Q: What is the target, and where does the binder sit?

A: It is a cyanophage baseplate Pam3 plug gp18 domain-containing protein from Alphaproteobacteria, possibly just one domain of it. The binder, a nanobody, lies across several strands and their neighbouring loops. Every structure and binding effect here is computed, not measured.

Q: Here are the sequences, each numbered sequentially rather than by an antibody scheme.

Target: MATIIPFNQSPTANFQFEATFDGKSYIVIVTWNLFGQRFYVNIYDTTGVLILSMPMIGSPDTKDISLTAGYFTTKLVYRVKSNNFEVI

Starting nanobody: QVQLVESGGGLVRPGGSLRLSCAASGSISRFQVLGWYRQAPGKQRELVARIFSGGSTAYADSVKGRFTISRDNAKNAVYLQMNSLKPEDTAVYYCNAEDLNRGGVNYWGQGTQVTVSS

Here is the predicted structure of the unmutated complex.
């Protein structure tokens, strides 16, 4: 059962939630990058250290494109159609 | 052109408390990550605490339970409450702001000296 976090697109383009990846807590911040003109996903650990920052690549309903690939076995997936993040 | 100015440093005895303040020349609400770093003589600058735009906080293990970071958007300020101070907390403390909308550009204050000594 995936944890679902609805994405709220605010005028400031700042969005934050906490999630568990590989059994540990992290802070996820989704920001609009003015230079790249796209959303970025930024993940920090609980000591405040940045773990990764990458473009918010969307997934179709039928395929998981994990934003945490290469860092965690837990997946973070952004579903374009539903505008939700899923933690799998 | 954002300027950060720290204040509240000083000399304090072990076990004492200090409250550091960081005043910003622009709105701190534009920054997704605000924080405090410190640098002791002969050491690299180290992260002490961060506060995120959604209110979450993070602390270095060496300060957890003793230090509290907070922000007041109306006063355009970031604070670090430091309790139960130890000699190893002696350092220059720097305010830091990160603009994740502008590629993660960092802004730094000039620093404020904290000395914990008998």
């Amino acid at each position: 059962m995936a944890t679902i976090i609805p994405f709220n697109q605010s005028p400031t383009a700042n969005f934050q939630f906490e999630a568990t990846f590989d059994g540990k807590s992290y802070i996820v911040i989704v920001t609009w990058n003015l230079f790249g003109q796209r959303f970025y996903v930024n993940i920090y650990d609980t000591t405040g250290v940045l773990i990764l920052s990458m473009p918010m690549i969307g997934s179709p309903d039928t395929k998981d494109i994990s934003l945490t690939a290469g860092y965690f076995t837990t997946k973070l997936v952004y579903r374009v159609k539903s505008n939700n993040f899923e933690v799998i | 052109q954002v300027q950060l100015v720290e204040s509240g440093g000083g000399l304090v005895r072990p076990g004492g408390s200090l409250r550091l303040s960081c005043a910003a020349s622009g709105s701190i609400s534009r920054f997704q990550v605000l924080g405090w770093y410190r640098q002791a003589p002969g050491k690299q600058r180290e992260l002490v605490a961060r506060i995120f735009s959604g209110g979450s906080t993070a602390y270095a293990d060496s300060v957890k339970g003793r230090f509290t970071i907070s922000r007041d958007n109306a006063k355009n300020a970031v604070y670090l409450q430091m309790n139960s101070l130890k000699p190893e907390d002696t350092a220059v403390y720097y305010c830091n702001a990160e603009d994740l909308n502008r590629g993660g550009v960092n802004y730094w204050g000039q620093g404020t000296q904290v000395t914990v000594s008998s």

I'm tempted to drop the round that changes the binder's glycine 54 to glutamine and glycine 103 to aspartate. Would I miss a better binder?

A: No, predicted binding declines sharply. In the starting design, our current lead, the backbone of Gly54 in CDR2 hydrogen-bonds to target Gln16, while Gly103 in CDR3 grazes target Asn33 and Phe35. The variant has no reliable placement. Either side chain might crowd a loop where glycine fits.

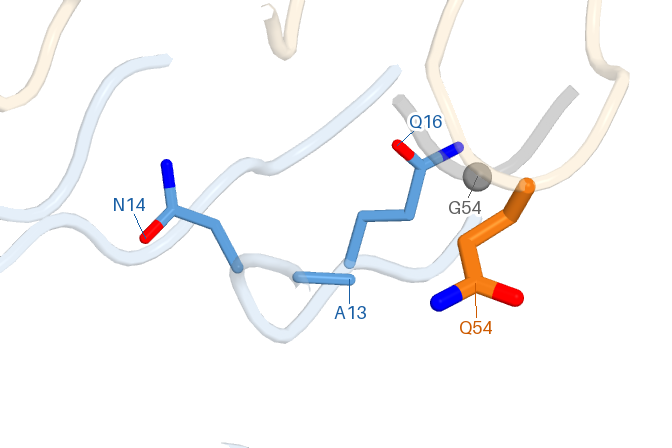
Glycine 54 to glutamine near target Asn14 and Gln16, with the old residue gray, the new one orange and the target's residues blue. These views use one predicted model apiece and draw its polar contacts as dashes; a bond that most other predictions lack is treated as absent in the text.

Q: Estimate the effect of arginine 50 to lysine with threonine 57 to isoleucine.

A: Binding is predicted to suffer badly. Binder Arg50 rests against target Gly48 and hydrogen-bonds to its backbone, while binder Thr57 only brushes target Ile27. No convincing complex emerges afterward. Lysine keeps the charge but may lack arginine's reach, though either replacement could be responsible.

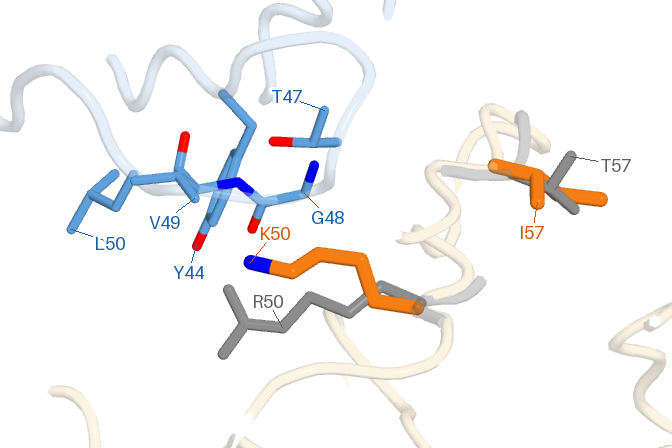
Arginine 50 to lysine and threonine 57 to isoleucine, overlaid on the earlier pose near target Tyr44 and Gly48.

Q: How does arginine 50 to alanine with asparagine 101 to phenylalanine look?

A: Poor; modelled binding deteriorates greatly, and the pose becomes uncertain. Binder Asn101 hydrogen-bonds to the backbone of target Trp32, and also lies against target Leu34, pairing backbones with it. Phenylalanine's ring cannot supply the Trp32 bond, and alanine cannot replace arginine's bond to target Gly48.

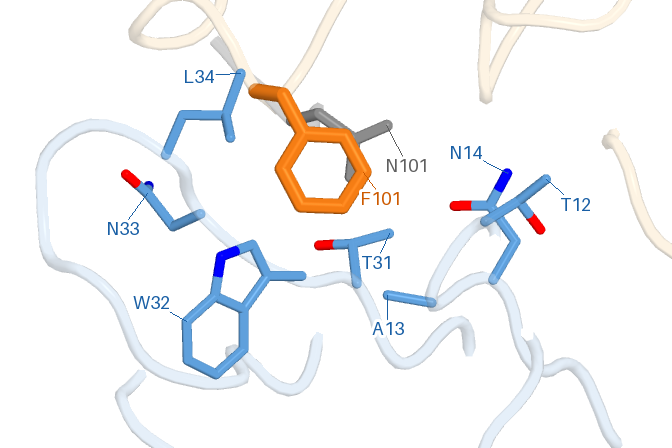
Asparagine 101 to phenylalanine, overlaid on the earlier pose near target Trp32 and Leu34.

Q: Does phenylalanine 52 to methionine with leucine 100 to isoleucine impair binding?

A: Yes, severely, in the prediction. Binder Phe52 covers target Ile27, Ile29 and Tyr44, and binder Leu100 meets target Thr31 and Asn42. Both replacements stay hydrophobic, yet no dependable pose remains, suggesting that shape matters at one or both positions.

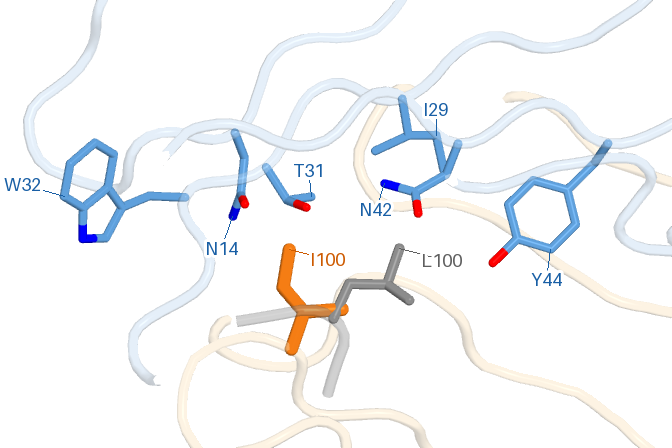
Leucine 100 to isoleucine, overlaid on the earlier pose near target Thr31 and Asn42.

Q: Would dropping serine 53 to alanine with asparagine 101 to arginine mean missing a better binder?

A: No, expected binding falls steeply. Binder Ser53 skims target Asn14 and Gln16, while binder Asn101 engages target Trp32 and Leu34. The variant cannot be placed with confidence, so its contacts cannot say which replacement hurts.

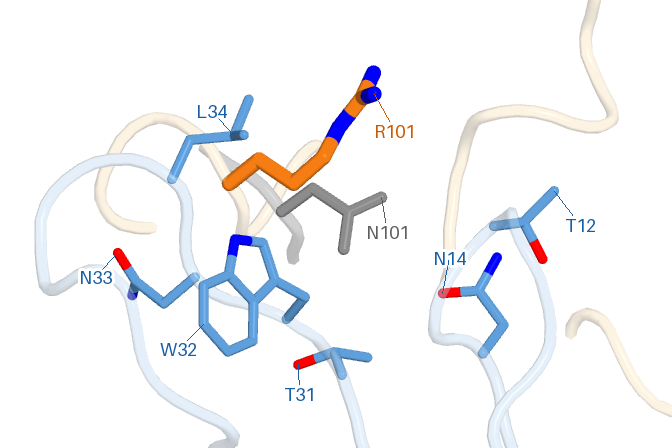
Asparagine 101 to arginine, overlaid on the earlier pose near target Trp32 and Leu34.

Q: What is your estimate for arginine 50 to tyrosine with glycine 55 to asparagine?

A: A large predicted loss, with no settled pose. A rigid tyrosine ring may not reproduce arginine's hydrogen bond to target Gly48. Binder Gly55 hardly meets target Gln16, but replacing it could alter the loop's turn.

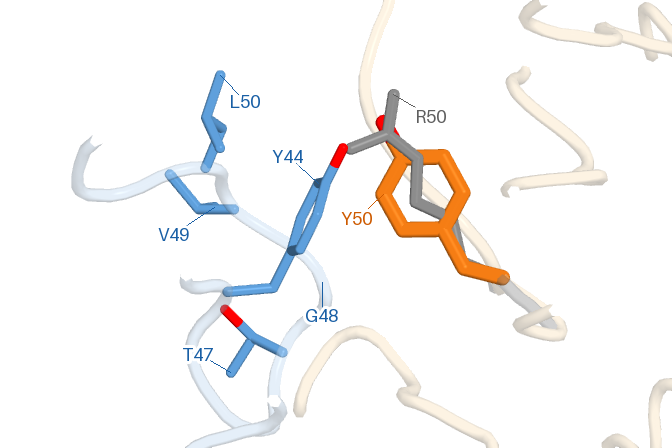
Arginine 50 to tyrosine, overlaid on the earlier pose near target Tyr44 and Gly48.

Q: How does tyrosine 59 to histidine with asparagine 101 to glutamine look?

A: Promising: predicted binding improves, and both replacements enter the current lead. Binder His59 keeps tyrosine's backbone pairing with target Thr46. Binder Gln101 gives up the bond to target Trp32, retains the packing and backbone bond with target Leu34, and now rests on target Thr31. Its extra length may help, but the credit belongs to the pair.

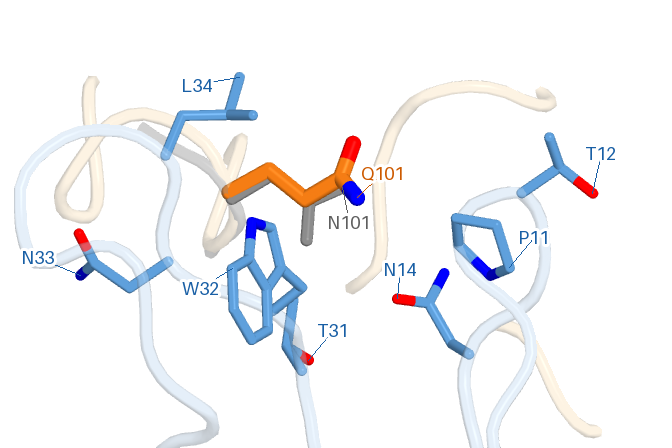
Asparagine 101 to glutamine near target Thr31, Trp32 and Leu34.

Q: Does phenylalanine 52 to tryptophan with serine 53 to glycine impair binding?

A: Yes, computed binding is far worse, and no clear pose survives. In the current lead, Phe52 sits on target Ile27 and Tyr44, where tryptophan's larger ring may not fit. Binder Ser53 has only glancing contact with target Asn14 and Gln16 to lose.

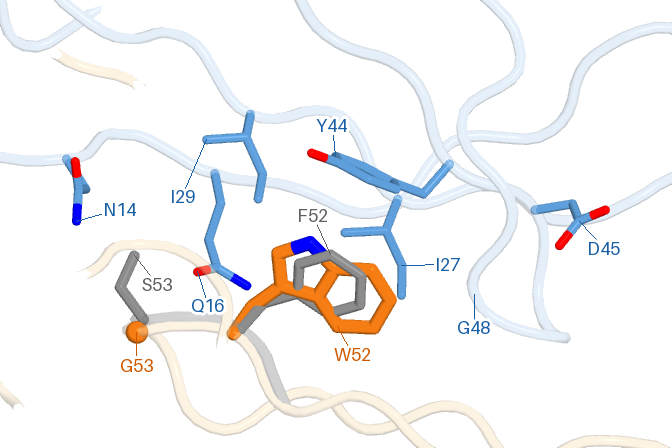
Phenylalanine 52 to tryptophan and serine 53 to glycine near target Asn14, Ile27 and Tyr44.

Q: I'm tempted to skip glycine 54 to lysine with serine 56 to lysine. Would I miss anything?

A: No, predicted binding declines. Binder Lys54 keeps the backbone bond to target Gln16 and adds packing there. Binder Ser56 hydrogen-bonds to target Gln16 and Glu18 and touches Ile27; lysine trades these for packing and a salt bridge with Glu18. An exposed salt bridge may not repay that loss.

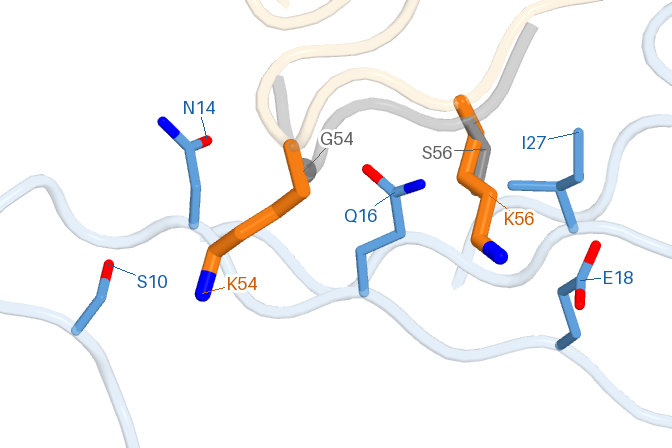
Serine 56 to lysine and glycine 54 to lysine near target Gln16, Glu18 and Ile27.

Q: Estimate whether threonine 57 to tryptophan with arginine 102 to lysine improves, impairs or maintains binding.

A: It is expected to impair it heavily, leaving no trustworthy pose. Binder Arg102 lies against target Leu34 and Phe35, which may suit its flat guanidinium group better than lysine's tip. Tryptophan also adds considerable bulk where threonine merely grazes target Ile27.

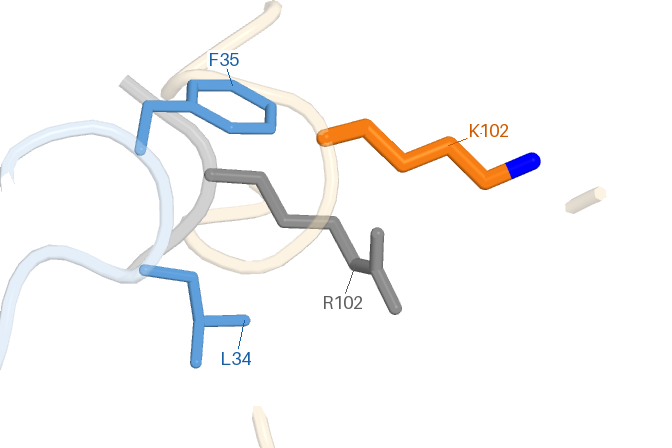
Arginine 102 to lysine, overlaid on the earlier pose near target Leu34 and Phe35.

Q: How does arginine 50 to glutamine with leucine 100 to threonine look?

A: Poor; predicted binding is far weaker, and the placement is unresolved. Both side chains shorten, so glutamine may fall short of arginine's bond to target Gly48, while threonine offers target Thr31 less hydrophobic surface than leucine.

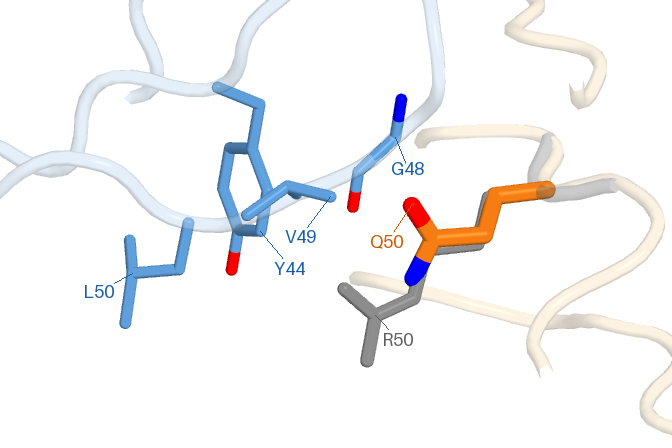
Arginine 50 to glutamine, overlaid on the earlier pose near target Tyr44 and Gly48.

Q: Does glycine 55 to tyrosine with alanine 58 to threonine impair binding?

A: Yes, modelled binding worsens. Binder Thr58 keeps alanine's packing on target Thr46 and Thr47, adding packing on Gly48 and a bond to its backbone. Binder Val33 and Leu100 regain target Tyr44 and Asn42, respectively. However, binder Tyr55 finds no stable partner where glycine brushes target Gln16, and binder His59 loses its backbone bond with target Thr46. That loss may outweigh the gains.

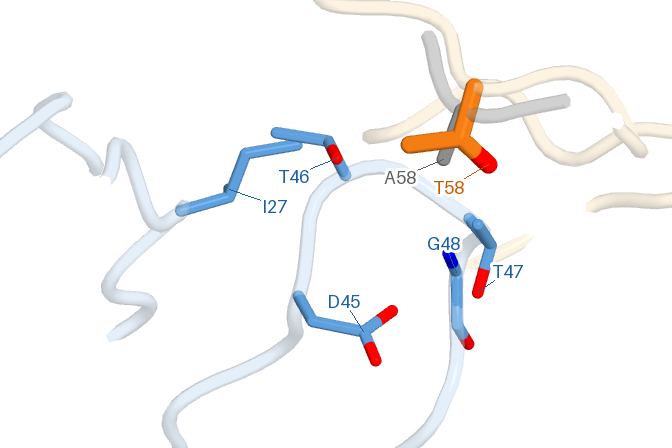
Alanine 58 to threonine near target Thr46, Thr47 and Gly48.

Q: Would I lose a better binder by dropping glycine 54 to alanine with leucine 100 to phenylalanine?

A: No, computed binding drops sharply, with no credible pose. Even a methyl group might disturb the backbone bond from binder Gly54 to target Gln16, or phenylalanine might be too bulky for leucine's place on target Thr31.

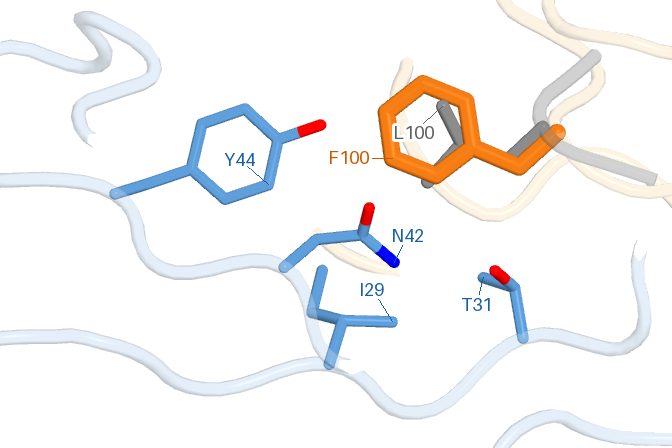
Leucine 100 to phenylalanine near target Thr31, Asn42 and Tyr44.

Q: Estimate the effect of serine 56 to asparagine with glutamine 101 to arginine.

A: Predicted binding stays about the same, so the current lead stands. Binder Asn56 preserves serine's bonds to target Gln16 and Glu18 and its contact with Ile27. Binder Arg101 retains target Thr31 and Leu34 and adds a bond to the backbone of Pro11, while binder Val33 and Leu100 pick up target Tyr44 and Asn42. The contacts don't explain the lack of gain, but arginine appears tolerable here, unlike in its earlier pairing.

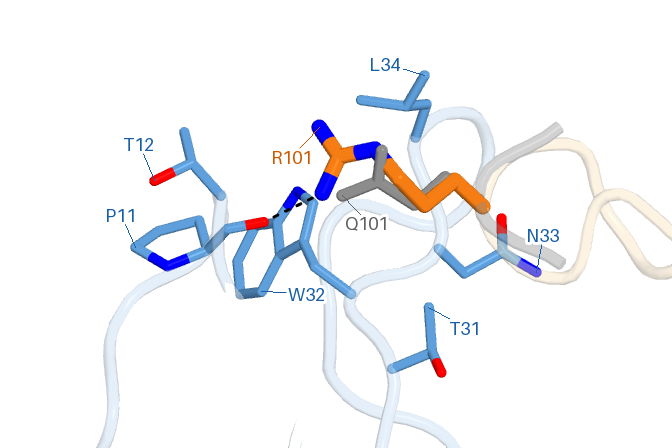
Glutamine 101 to arginine near target Pro11, Thr31 and Leu34.

Q: How does phenylalanine 52 to isoleucine with glycine 103 to tyrosine look?

A: Poor; expected binding deteriorates greatly, and no definite pose appears. Isoleucine removes the flat ring lying on target Ile27 and Tyr44. Tyrosine may also crowd the spot where glycine skims target Asn33 and Phe35.

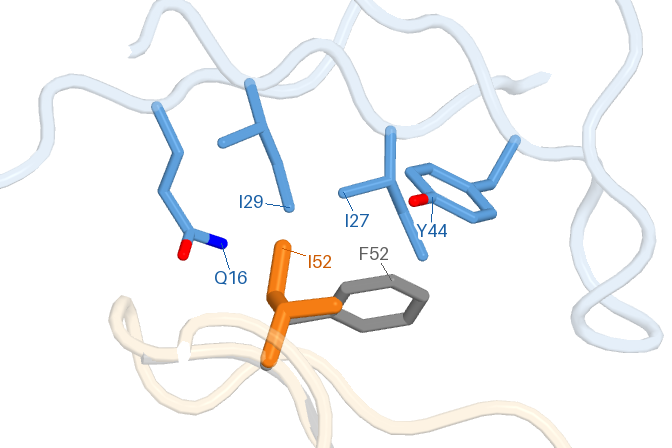
Phenylalanine 52 to isoleucine, overlaid on the earlier pose near target Ile27, Ile29 and Tyr44.

Q: Does serine 53 to glycine with serine 56 to leucine impair binding?

A: No, predicted binding improves greatly, and both replacements join the current lead. Binder Leu56 exchanges serine's hydrogen bonds for packing across target Gln16, Phe17, Glu18 and Ile27; even polar residues offer carbon surfaces to cover. Binder Gly53 makes a backbone bond to target Asn14, which serine only brushes, while binder Gln32 stops packing there. Neither replacement is isolated, but the result suggests that tryptophan is the problem in Gly53's earlier pairing.

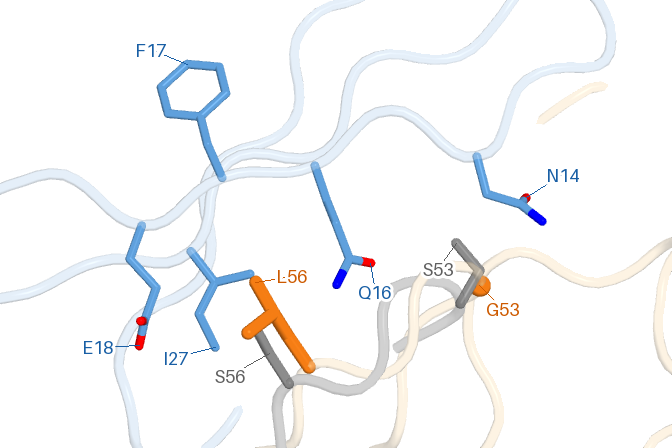
Serine 56 to leucine and serine 53 to glycine near target Asn14, Gln16, Phe17, Glu18 and Ile27.

Q: I'm tempted to drop leucine 100 to asparagine with glycine 103 to leucine. Would I miss a better binder?

A: No, modelled binding falls a long way, and the pose is unreliable. Asparagine puts a polar amide where leucine covers target Thr31, and the new leucine may restrict the loop where glycine passes target Asn33 and Phe35.

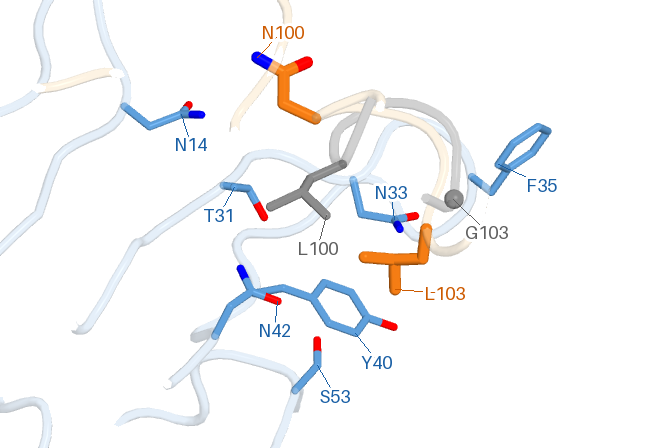
Leucine 100 to asparagine and glycine 103 to leucine near target Thr31, Asn33 and Phe35.

Q: What do you estimate for arginine 50 to leucine with glycine 54 to aspartate?

A: Severely impaired binding is predicted, without a convincing complex. Leucine's side chain cannot hydrogen-bond to target Gly48 as arginine's does, and aspartate may strain the turn that presents the binder's backbone to target Gln16.

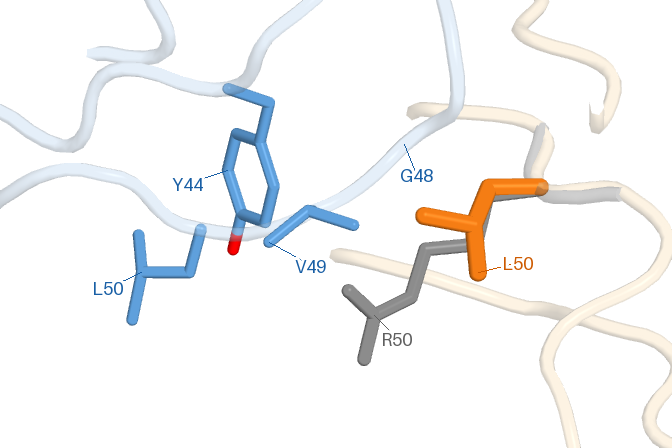
Arginine 50 to leucine, overlaid on the earlier pose near target Tyr44 and Gly48.

Q: How does glycine 55 to proline with leucine 56 to isoleucine look?

A: Poor; predicted binding worsens. Binder Ile56 meets the same target residues as leucine, and binder Gln32 regains target Asn14, while proline loses glycine's faint touch on target Gln16. These contacts don't explain the decline; proline's rigidity or isoleucine's branching might.

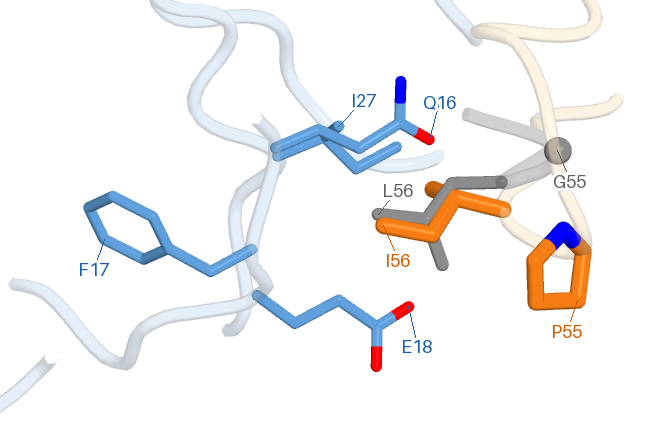
Leucine 56 to isoleucine and glycine 55 to proline near target Gln16, Phe17, Glu18 and Ile27.

Q: Which design is best overall?

A: The one carrying serine 53 to glycine, serine 56 to leucine, tyrosine 59 to histidine and asparagine 101 to glutamine. Its interface is confidently modelled, and it is predicted to bind far better than the start.

Its sequence: QVQLVESGGGLVRPGGSLRLSCAASGSISRFQVLGWYRQAPGKQRELVARIFGGGLTAHADSVKGRFTISRDNAKNAVYLQMNSLKPEDTAVYYCNAEDLQRGGVNYWGQGTQVTVSS

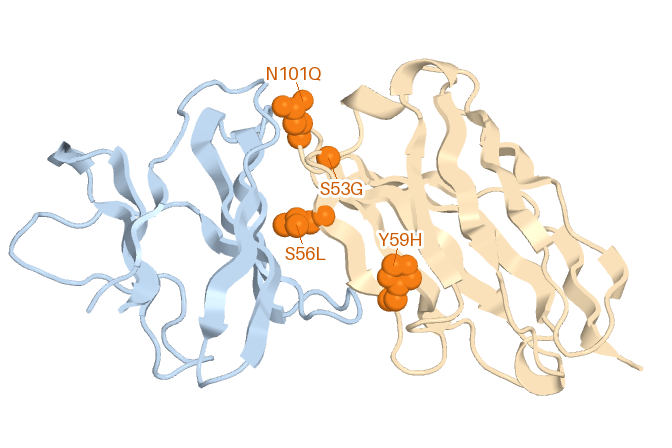
The final complex, with the target pale blue, the binder pale orange and side chains that differ from the start as orange spheres.

Q: So what does this target want from a binder?

A: In the binder's CDR2, the predictions favor Arg50 reaching the backbone of target Gly48, and the Phe52 ring covering target Ile27, Ile29 and Tyr44. They favor hydrophobic Leu56 along the target strand, together with Gly53 and Gly54 offering backbone bonds to target Asn14 and Gln16. The binder's small Ala58 and the backbone of its His59 meet the target loop at Thr46.

In CDR3, they favor aliphatic Leu100 on target Thr31, a long polar residue such as Gln101 beside target Pro11 and Leu34, and Arg102 against target Leu34 and Phe35.

Because replacements come in pairs, each preference is an inference. Still, the predictions argue against replacing the binder's Arg50, Phe52 or Leu100, even with similar residues, and against adding side chains at its Gly54, Gly55 or Gly103.